# A minibinder against a DUF4125 protein

A tyrosine, offering a ring for packing and a hydroxyl for hydrogen bonding, stands out in this site on a bacterial DUF4125 family protein. A 65-residue minibinder meets the site mainly through its third helix.

Target sequence: METEKKDKWTLIDAIIEHELKMFQAVNSRPGSGQDCQQRPETFRLMRWMHHSVLSEATLAAYLEDLEAAVVLERNLVMEKYARMENQIQALKDNPLIFRIAEAECAWMKEMREQYPHVIQGDADGFRNYLVSELETYSDDTLARLWGDVQAATVRGLNLPQMRYRNLFKRLGYESLEAVEAEKAGKED

Starting binder: MERPLEGLSPREFVRELARRAVERARRGEPVSFEAFFEQIVARFGDPNFAVELYLIFLDYFREGR

The two are predicted to dock like this:
């Protein structure tokens, strides 16, 4: 039964390969060296974690965005970074970006309160990164992602928490709580 | 003299970390890439962003050697 594949995971793999090529192009300079690719497995793992909680509908739309970007010779990773550094104007004016970011930031705030040693860092930096990435999404992808956010809200799910649980399970940890206890220090 | 990390943009932050790592390597001192990654994670708190910045840090480090 070698032909049975989950559509979600096939979509995620295709997405990650486009993202990796875009990321590598941002950091690579002609003549700087052929071995500029560092830790592609790490990049794949973290993007897998990010996408692992999204619906197939959102993933399919985002894959189409990446494929269209390739045809148009756009690099969405480069655009994200340029936005984060205020080097270009906002890529779009879609209010779903701020509604999605508001929900994700509220979930991350809950995560920081519950798992302060797993989740650390700069809340403003998180928001800036998220908004900058969302500006690279098509309006169709944003609408579908908003649907995922609303569905998670109705179900009482925290999408960032699910991402971290997926990541640590893949890394061999028993639970998010176990990671928190370990990072809180080696208590007696 | 090390430049302060406070107030640097994300790419400026990892460029400065890479500059410090290159200086340590040139002095023959151990360079812990895991320690630098931990600094990036602690600063930004999002693992996807931290990974992206860490990979950019590695590129700067290799270019600076």
């Amino acid at each position: 039964m070698e032909t049975e594949k989950k559509d979600k995971w096939t979509l995620i793999d295709a997405i990650i390969e486009h993202e990796l090529k875009m990321f590598q192009a941002v950091n690579s300079r002609p003549g700087s060296g052929q071995d500029c690719q560092q830790r592609p497995e790490t990049f794949r793992l973290m993007r897998w974690m990010h996408h692992s909680v999204l619906s197939e509908a959102t993933l399919a739309a985002y894959l189409e965005d990446l494929e269209a970007a390739v045809v148009l010779e756009r690099n969405l990773v480069m655009e994200k970074y340029a936005r984060m550094e205020n080097q270009i104007q906002a890529l779009k004016d879609n209010p779903l970006i701020f509604r999605i970011a508001e929900a994700e930031c509220a979930w991350m705030k809950e995560m920081r309160e519950q798992y302060p040693h797993v989740i650390q860092g700069d809340a403003d930096g998180f928001r800036n990164y998220l908004v900058s990435e969302l500006e690279t999404y098509s309006d169709d992808t944003l609408a579908r992602l908003w649907g995922d956010v609303q569905a998670a809200t109705v179900r009482g799910l925290n999408l960032p928490q699910m991402r971290y649980r997926n990541l640590f399970k893949r890394l061999g940890y028993e639970s998010l709580e176990a990671v928190e206890a370990e990072k809180a220090g080696k208590e007696d | 003299m090390e430049r302060p990390l406070e107030g640097l943009s994300p790419r400026e932050f990892v460029r400065e970390l890479a500059r410090r790592a290159v200086e340590r390597a040139r002095r023959g001192e151990p360079v812990s890439f895991e320690a630098f990654f931990e600094q990036i994670v602690a600063r930004f708190g999002d693992p996807n962003f931290a990974v992206e910045l860490y990979l950019i840090f590695l590129d700067y480090f290799r270019e600076g050697r």

Every structure and binding outcome here is computed, and none is measured. Each round mutates the template, the best binder so far, and mutations carry forward only where stated. Residues are the binder's unless assigned to the target.

## Helix 3 and the loop before it

Round 1. If I introduce Phe49Tyr and Arg62His, does predicted binding go down? Phe49 rests on target Met84 and Tyr129. Arg62 touches target Asp35 and Gln38, hydrogen-bonding to the former's backbone.

Result: No, it goes up greatly, and both mutations enter the template. Tyr49 adds target Tyr81 to its contacts, His62 keeps only target Asp35, and Glu63 gains a salt bridge to target Arg29. Fuller aromatic packing may help, though neither mutation is tested alone.

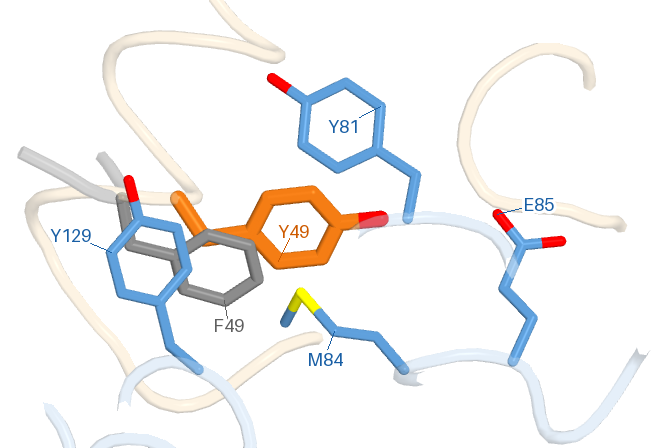
Phe49Tyr beside target Tyr81, Met84 and Tyr129, with the old side chain gray, the new one orange and target residues blue. Throughout, dashed lines are the polar contacts of just the one model drawn; only those that persist from model to model count as bonds in the text.

Round 2. Any binding penalty from Asn48Ile with His62Trp? Asn48 lies against target Tyr129, and His62 against target Asp35.

Result: Yes, a large predicted penalty. The binder can no longer be placed reliably. Position 48 may need a polar group, or tryptophan may be too bulky at 62.

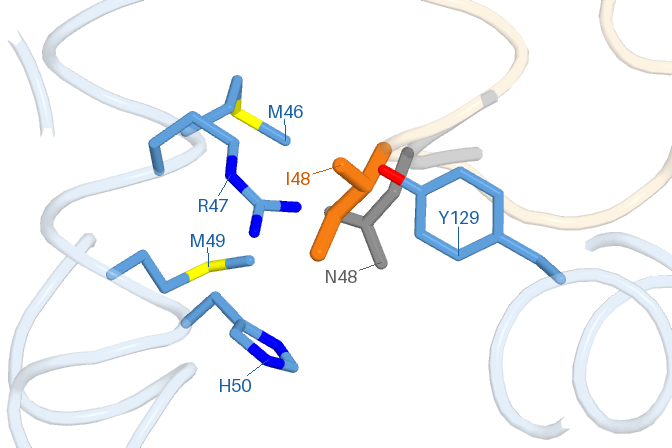
Asn48Ile near target Met49, His50 and Tyr129.

Round 3. Could Asp46Gly and Asn48Thr give the binder a tighter hold? Both original residues touch target Tyr129, and Asp46 also meets target Gly125 and Phe126.

Result: No, the predicted hold is far looser, with no dependable pose. Glycine may slacken the loop, or beta-branched threonine may suit the helix poorly.

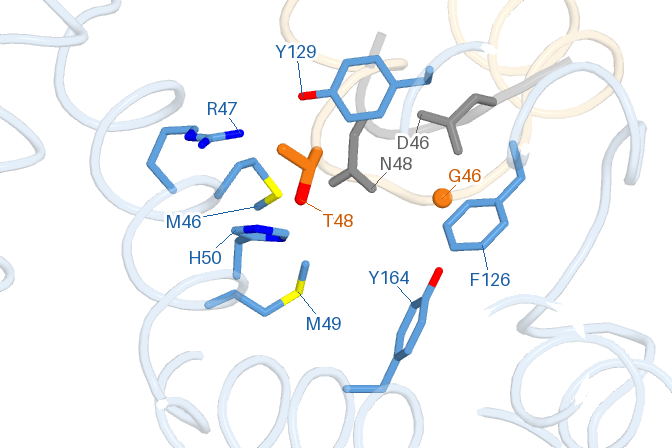
Asp46Gly and Asn48Thr near target Met46, Phe126 and Tyr129.

## The helix 1 flank and the body of helix 3

Round 4. What is the predicted effect of Ser9Tyr on binding? Ser9, in the loop before helix 1, only grazes target Glu85.

Result: Negative. Tyr9 leans on target Glu85 and the binder shifts. Arg11 gains a salt bridge to that glutamate, but hydrogen bonds to the target backbone at Val26 and Asp122 disappear. Accommodating the ring seems to cost more than it earns.

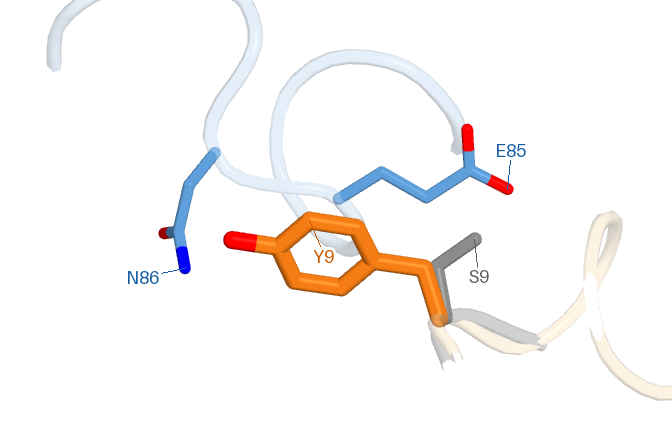
Ser9Tyr near target Glu85 and Asn86, with the old binder laid onto the new pose.

Round 5. Ile56, midway along helix 3, sits on target Phe23 and Asn27. Is it true that Ile56Lys would impair recognition?

Result: True, predicted recognition is severely impaired, and the binder's placement becomes uncertain. Burying a charge against the target's phenylalanine is probably costly.

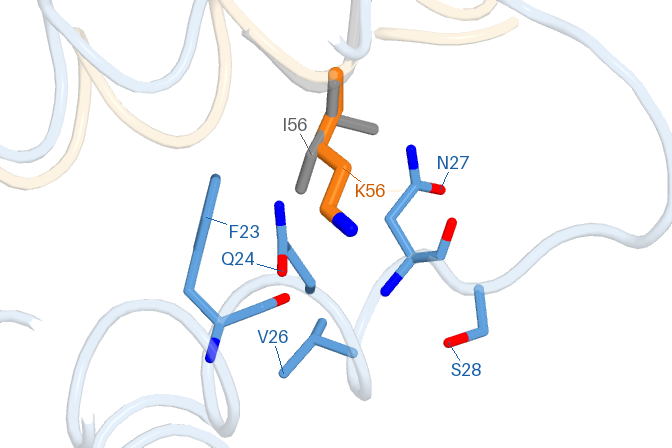
Ile56Lys, laid onto the earlier pose, near target Phe23, Val26 and Asn27.

Round 6. Where does Asp46Phe with Asp59Arg belong: stronger binder, weaker binder or no change? Asp46 contacts target Gly125, Phe126 and Tyr129. Asp59 hydrogen-bonds to target Asn27 and touches target Arg29 and Cys36.

Result: A much weaker predicted binder, without a trustworthy pose. Arg59 may repel target Arg29, or phenylalanine may crowd the loop.

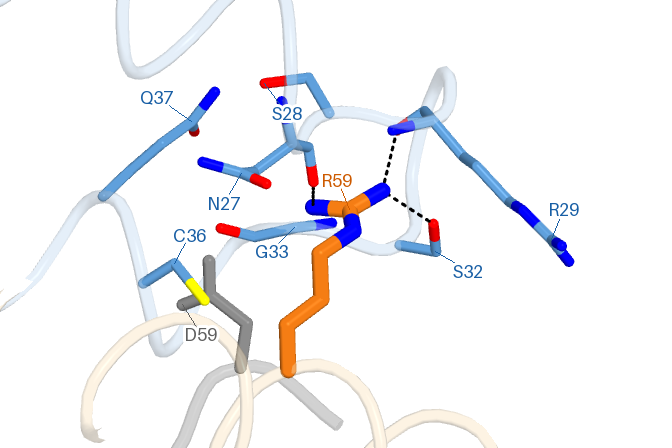
Asp59Arg near target Asn27, Arg29 and Cys36.

Round 7. If I introduce Ile56Leu and Glu63Asp, does predicted binding fall? Ile56 meets target Phe23 and Asn27, while Glu63 forms a salt bridge with target Arg29.

Result: Yes, it drops steeply, and no clear arrangement emerges. Both mutations preserve chemical character, so altered branching or shorter reach may be responsible.

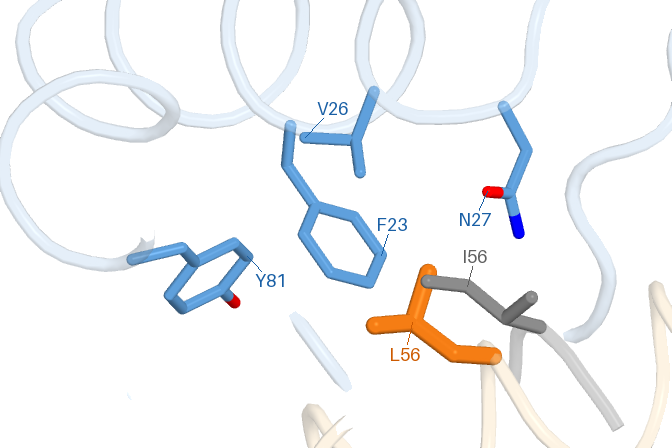
Ile56Leu near target Phe23, Asn27 and Tyr81.

## The target's aromatic cluster and its rim

Round 8. Is there a binding penalty from Tyr49Trp with Glu52Tyr? Tyr49 touches target Tyr81, Met84 and Tyr129. Glu52 nestles among target Phe23, Phe43, Tyr81 and Tyr129, hydrogen-bonding to the tyrosines and forming a salt bridge with target Lys80.

Result: Yes, a heavy predicted penalty, leaving the complex poorly defined. Larger rings may overfill the cluster, and Tyr52 lacks the charge to pair with the lysine.

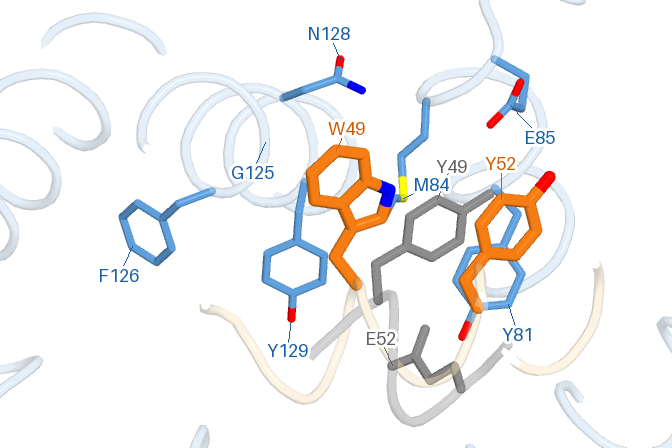
Tyr49Trp and Glu52Tyr near target Tyr81, Met84 and Tyr129.

Round 9. Could Arg11His tighten the hold on the target? From helix 1, Arg11 hydrogen-bonds to the backbone of target Val26.

Result: No, the modelled hold is much looser, and the pose is in doubt. Histidine is probably too short to reach that backbone, although this contact alone hardly explains so large a loss.

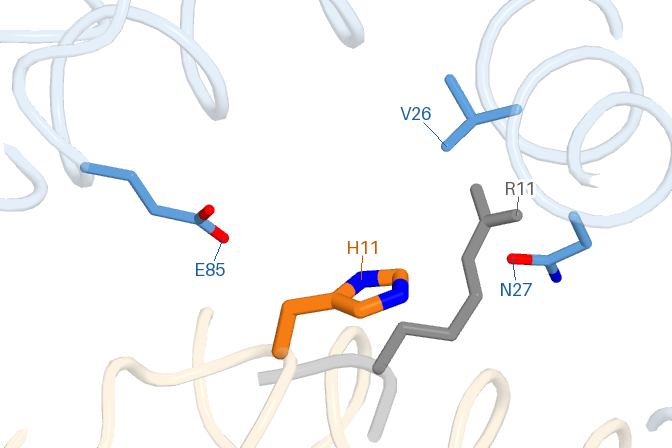
Arg11His near target Val26, Asn27 and Glu85.

Round 10. How do Tyr49Lys and Asp59Glu affect predicted binding? Tyr49 lies against target Tyr81, Met84 and Tyr129, and Asp59 hydrogen-bonds to target Asn27.

Result: Negatively, by a wide margin, with no reliable placement. Lysine likely replaces the ring's flat packing poorly, and glutamate's extra length may disturb the hydrogen bond.

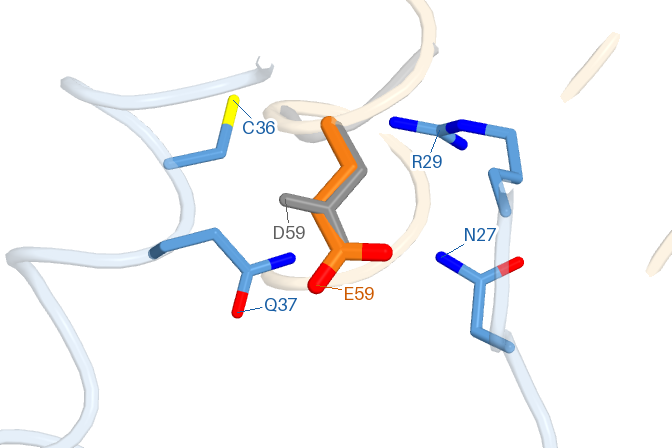
Asp59Glu, laid onto the earlier pose, near target Asn27, Arg29 and Cys36.

Round 11. Glu52 pairs with target Lys80 amid the aromatic rings, and Glu63 with target Arg29. Glu52Gln with Glu63Asp would impair recognition: true?

Result: True, predicted recognition suffers badly, and the interface is unresolved. Losing the charge at 52 is a plausible cause, but Glu63Asp also features in round 7's loss and could contribute to both.

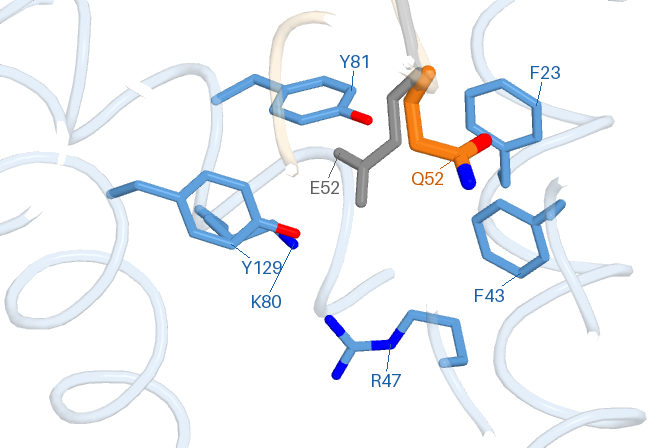
Glu52Gln, laid onto the earlier pose, near target Lys80, Tyr81 and Tyr129.

## The polar side chains of helix 3

Round 12. Which bin fits Asn48Gln: stronger binder, weaker binder or no change? Asn48, near the start of the helix, touches target Tyr129.

Result: A stronger predicted binder, which becomes the template. Gln48 keeps that contact and adds target Met49. The extra methylene apparently supplies reach while preserving the neutral amide.

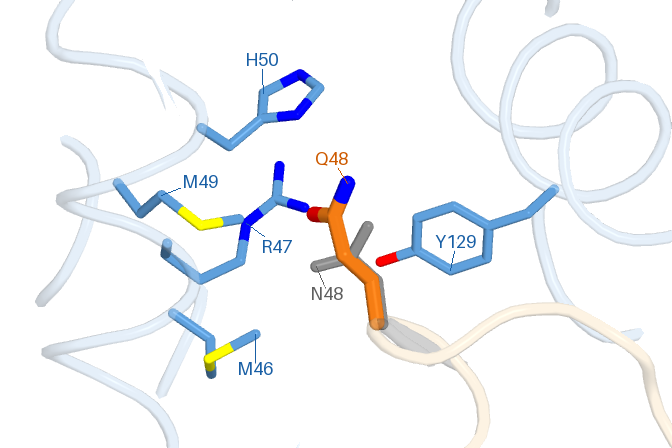
Asn48Gln near target Met49, His50 and Tyr129.

Round 13. If I introduce Glu52Ile and Glu63Ala, does predicted binding decline? These glutamates form salt bridges with target Lys80 and Arg29, respectively, and Glu52 hydrogen-bonds to target Tyr81 and Tyr129.

Result: Yes, it drops sharply, and the binder finds no convincing position. Neither replacement can make those polar interactions, which likely explains the loss, though their shares are unknown.

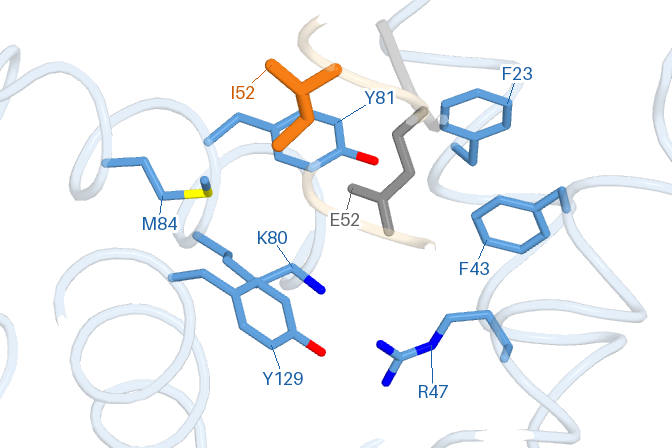
Glu52Ile near target Phe43, Lys80, Tyr81 and Tyr129.

Round 14. Any cost to binding from Gly45Asp with Gln48Glu? Gly45, in the loop, shares a backbone hydrogen bond with target Asp122. Gln48 rests on target Met49 and Tyr129.

Result: Yes, a large predicted cost, with no settled pose. Asp45 may strain the loop or repel target Asp122, while Glu48 may bury a charge.

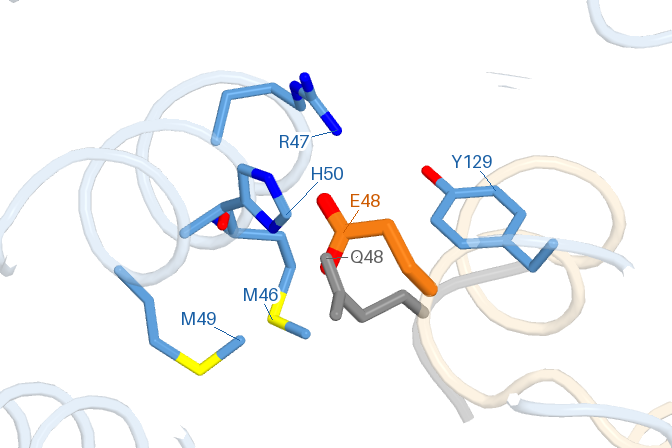
Gln48Glu, laid onto the earlier pose, near target Met49, His50 and Tyr129.

## Around target Phe23 and the bordering loops

Round 15. Could Phe33Leu and Ile56Met give a tighter hold? Phe33, in helix 2, makes no lasting target contact, while Ile56 touches target Phe23 and Asn27.

Result: Yes, a tighter hold is predicted, and both mutations join the template. Met56 lies against target Phe23 and Tyr81, while Glu52 stops packing against that tyrosine. Gln48 gains a hydrogen bond to target His50, and Leu58 meets target Gln38. Flexible methionine may fit the rings better, though Leu33, still off the interface, could act through the fold.

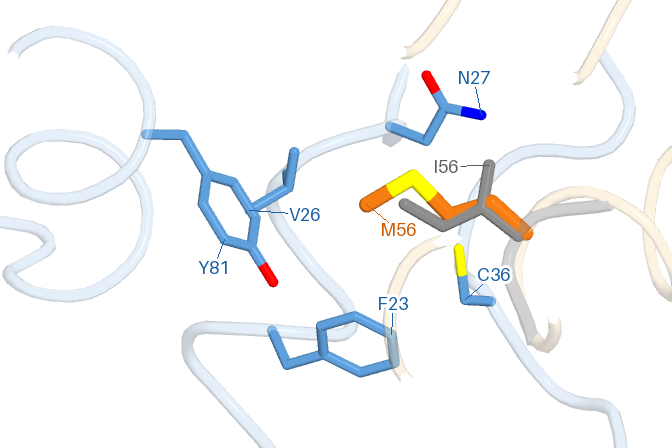
Ile56Met near target Phe23, Asn27 and Tyr81.

Round 16. What verdict describes the predicted effect of Gly45Asp with Glu52Asp on binding? Gly45 hydrogen-bonds to the backbone of target Asp122, and Glu52 to target Tyr81 and Tyr129.

Result: Negative, strongly so, and the binder's position is unclear. Asp52 may fall short of the tyrosines, but Gly45Asp, shared with round 14, could account for the loss itself.

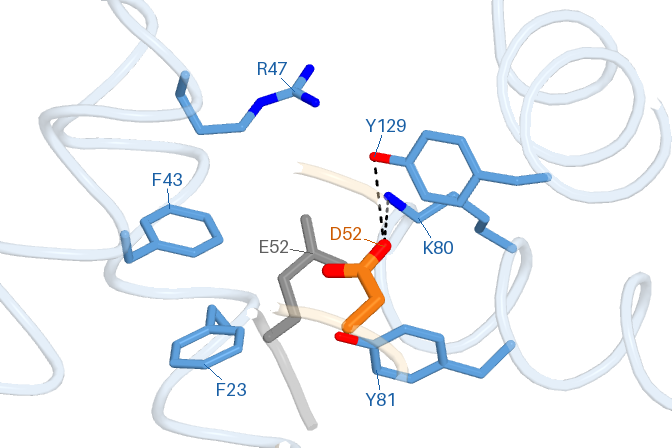
Glu52Asp near target Phe23, Tyr81 and Tyr129.

Round 17. Ser9 brushes target Glu85, and Glu63 has no consistent target contact in this template. Is it true that Ser9Tyr with Glu63Arg would impair recognition?

Result: True, predicted recognition is greatly impaired. Tyr9 again meets target Glu85, and Arg11 loses its bond to target Val26. Arg63 hydrogen-bonds to the backbone of target Asn27 but lies close to target Arg29. Charge repulsion probably compounds the Ser9Tyr penalty from round 4.

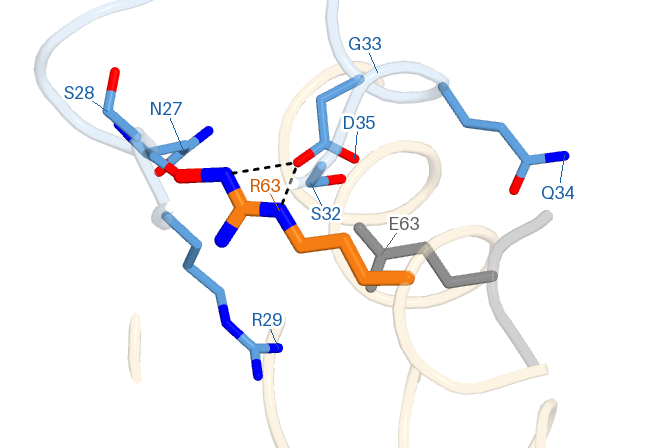
Glu63Arg near target Asn27 and Arg29.

## The whole interface

The best predicted binder comes from round 15 and far outranks the start. It carries Phe33Leu, Asn48Gln, Phe49Tyr, Ile56Met and Arg62His, and its interface is modelled with confidence.

Final binder: MERPLEGLSPREFVRELARRAVERARRGEPVSLEAFFEQIVARFGDPQYAVELYLMFLDYFHEGR

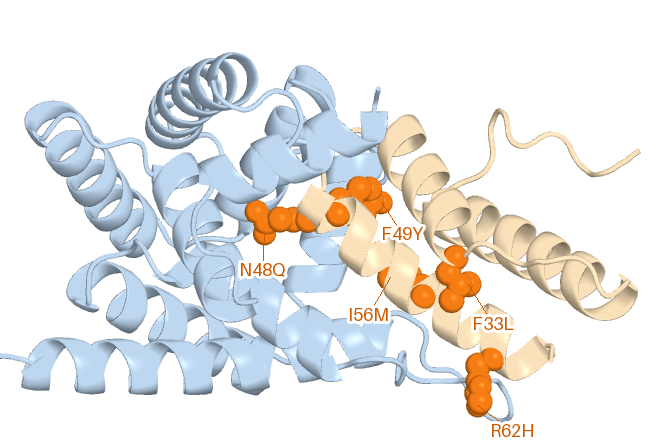
The final complex, with the target pale blue, the binder pale orange and side chains changed from the start as orange spheres.

What does this target want from a binder? The predictions favor a helix that presents both polar and nonpolar groups to the target's aromatic cluster. At its center, Glu52 hydrogen-bonds to target Tyr81 and Tyr129. Every replacement fares badly, although each comes with another mutation. Around it, the favored side chains are tyrosine at 49, against target Met84 and the tyrosines, and nonpolar Leu55 and Met56, against target Phe23. A long, neutral amide suits position 48, the only gain traced to a single mutation.

At the edges, the predictions favor keeping a small residue at 9, arginine at 11, glycine at 45 and aspartates at 46 and 59. They disfavor tyrosine at 9, histidine at 11 and lysine at 56. Paired mutations also argue, less directly, against larger rings in the aromatic cluster, negative charge beside target Asp122 and added positive charge beside target Arg29.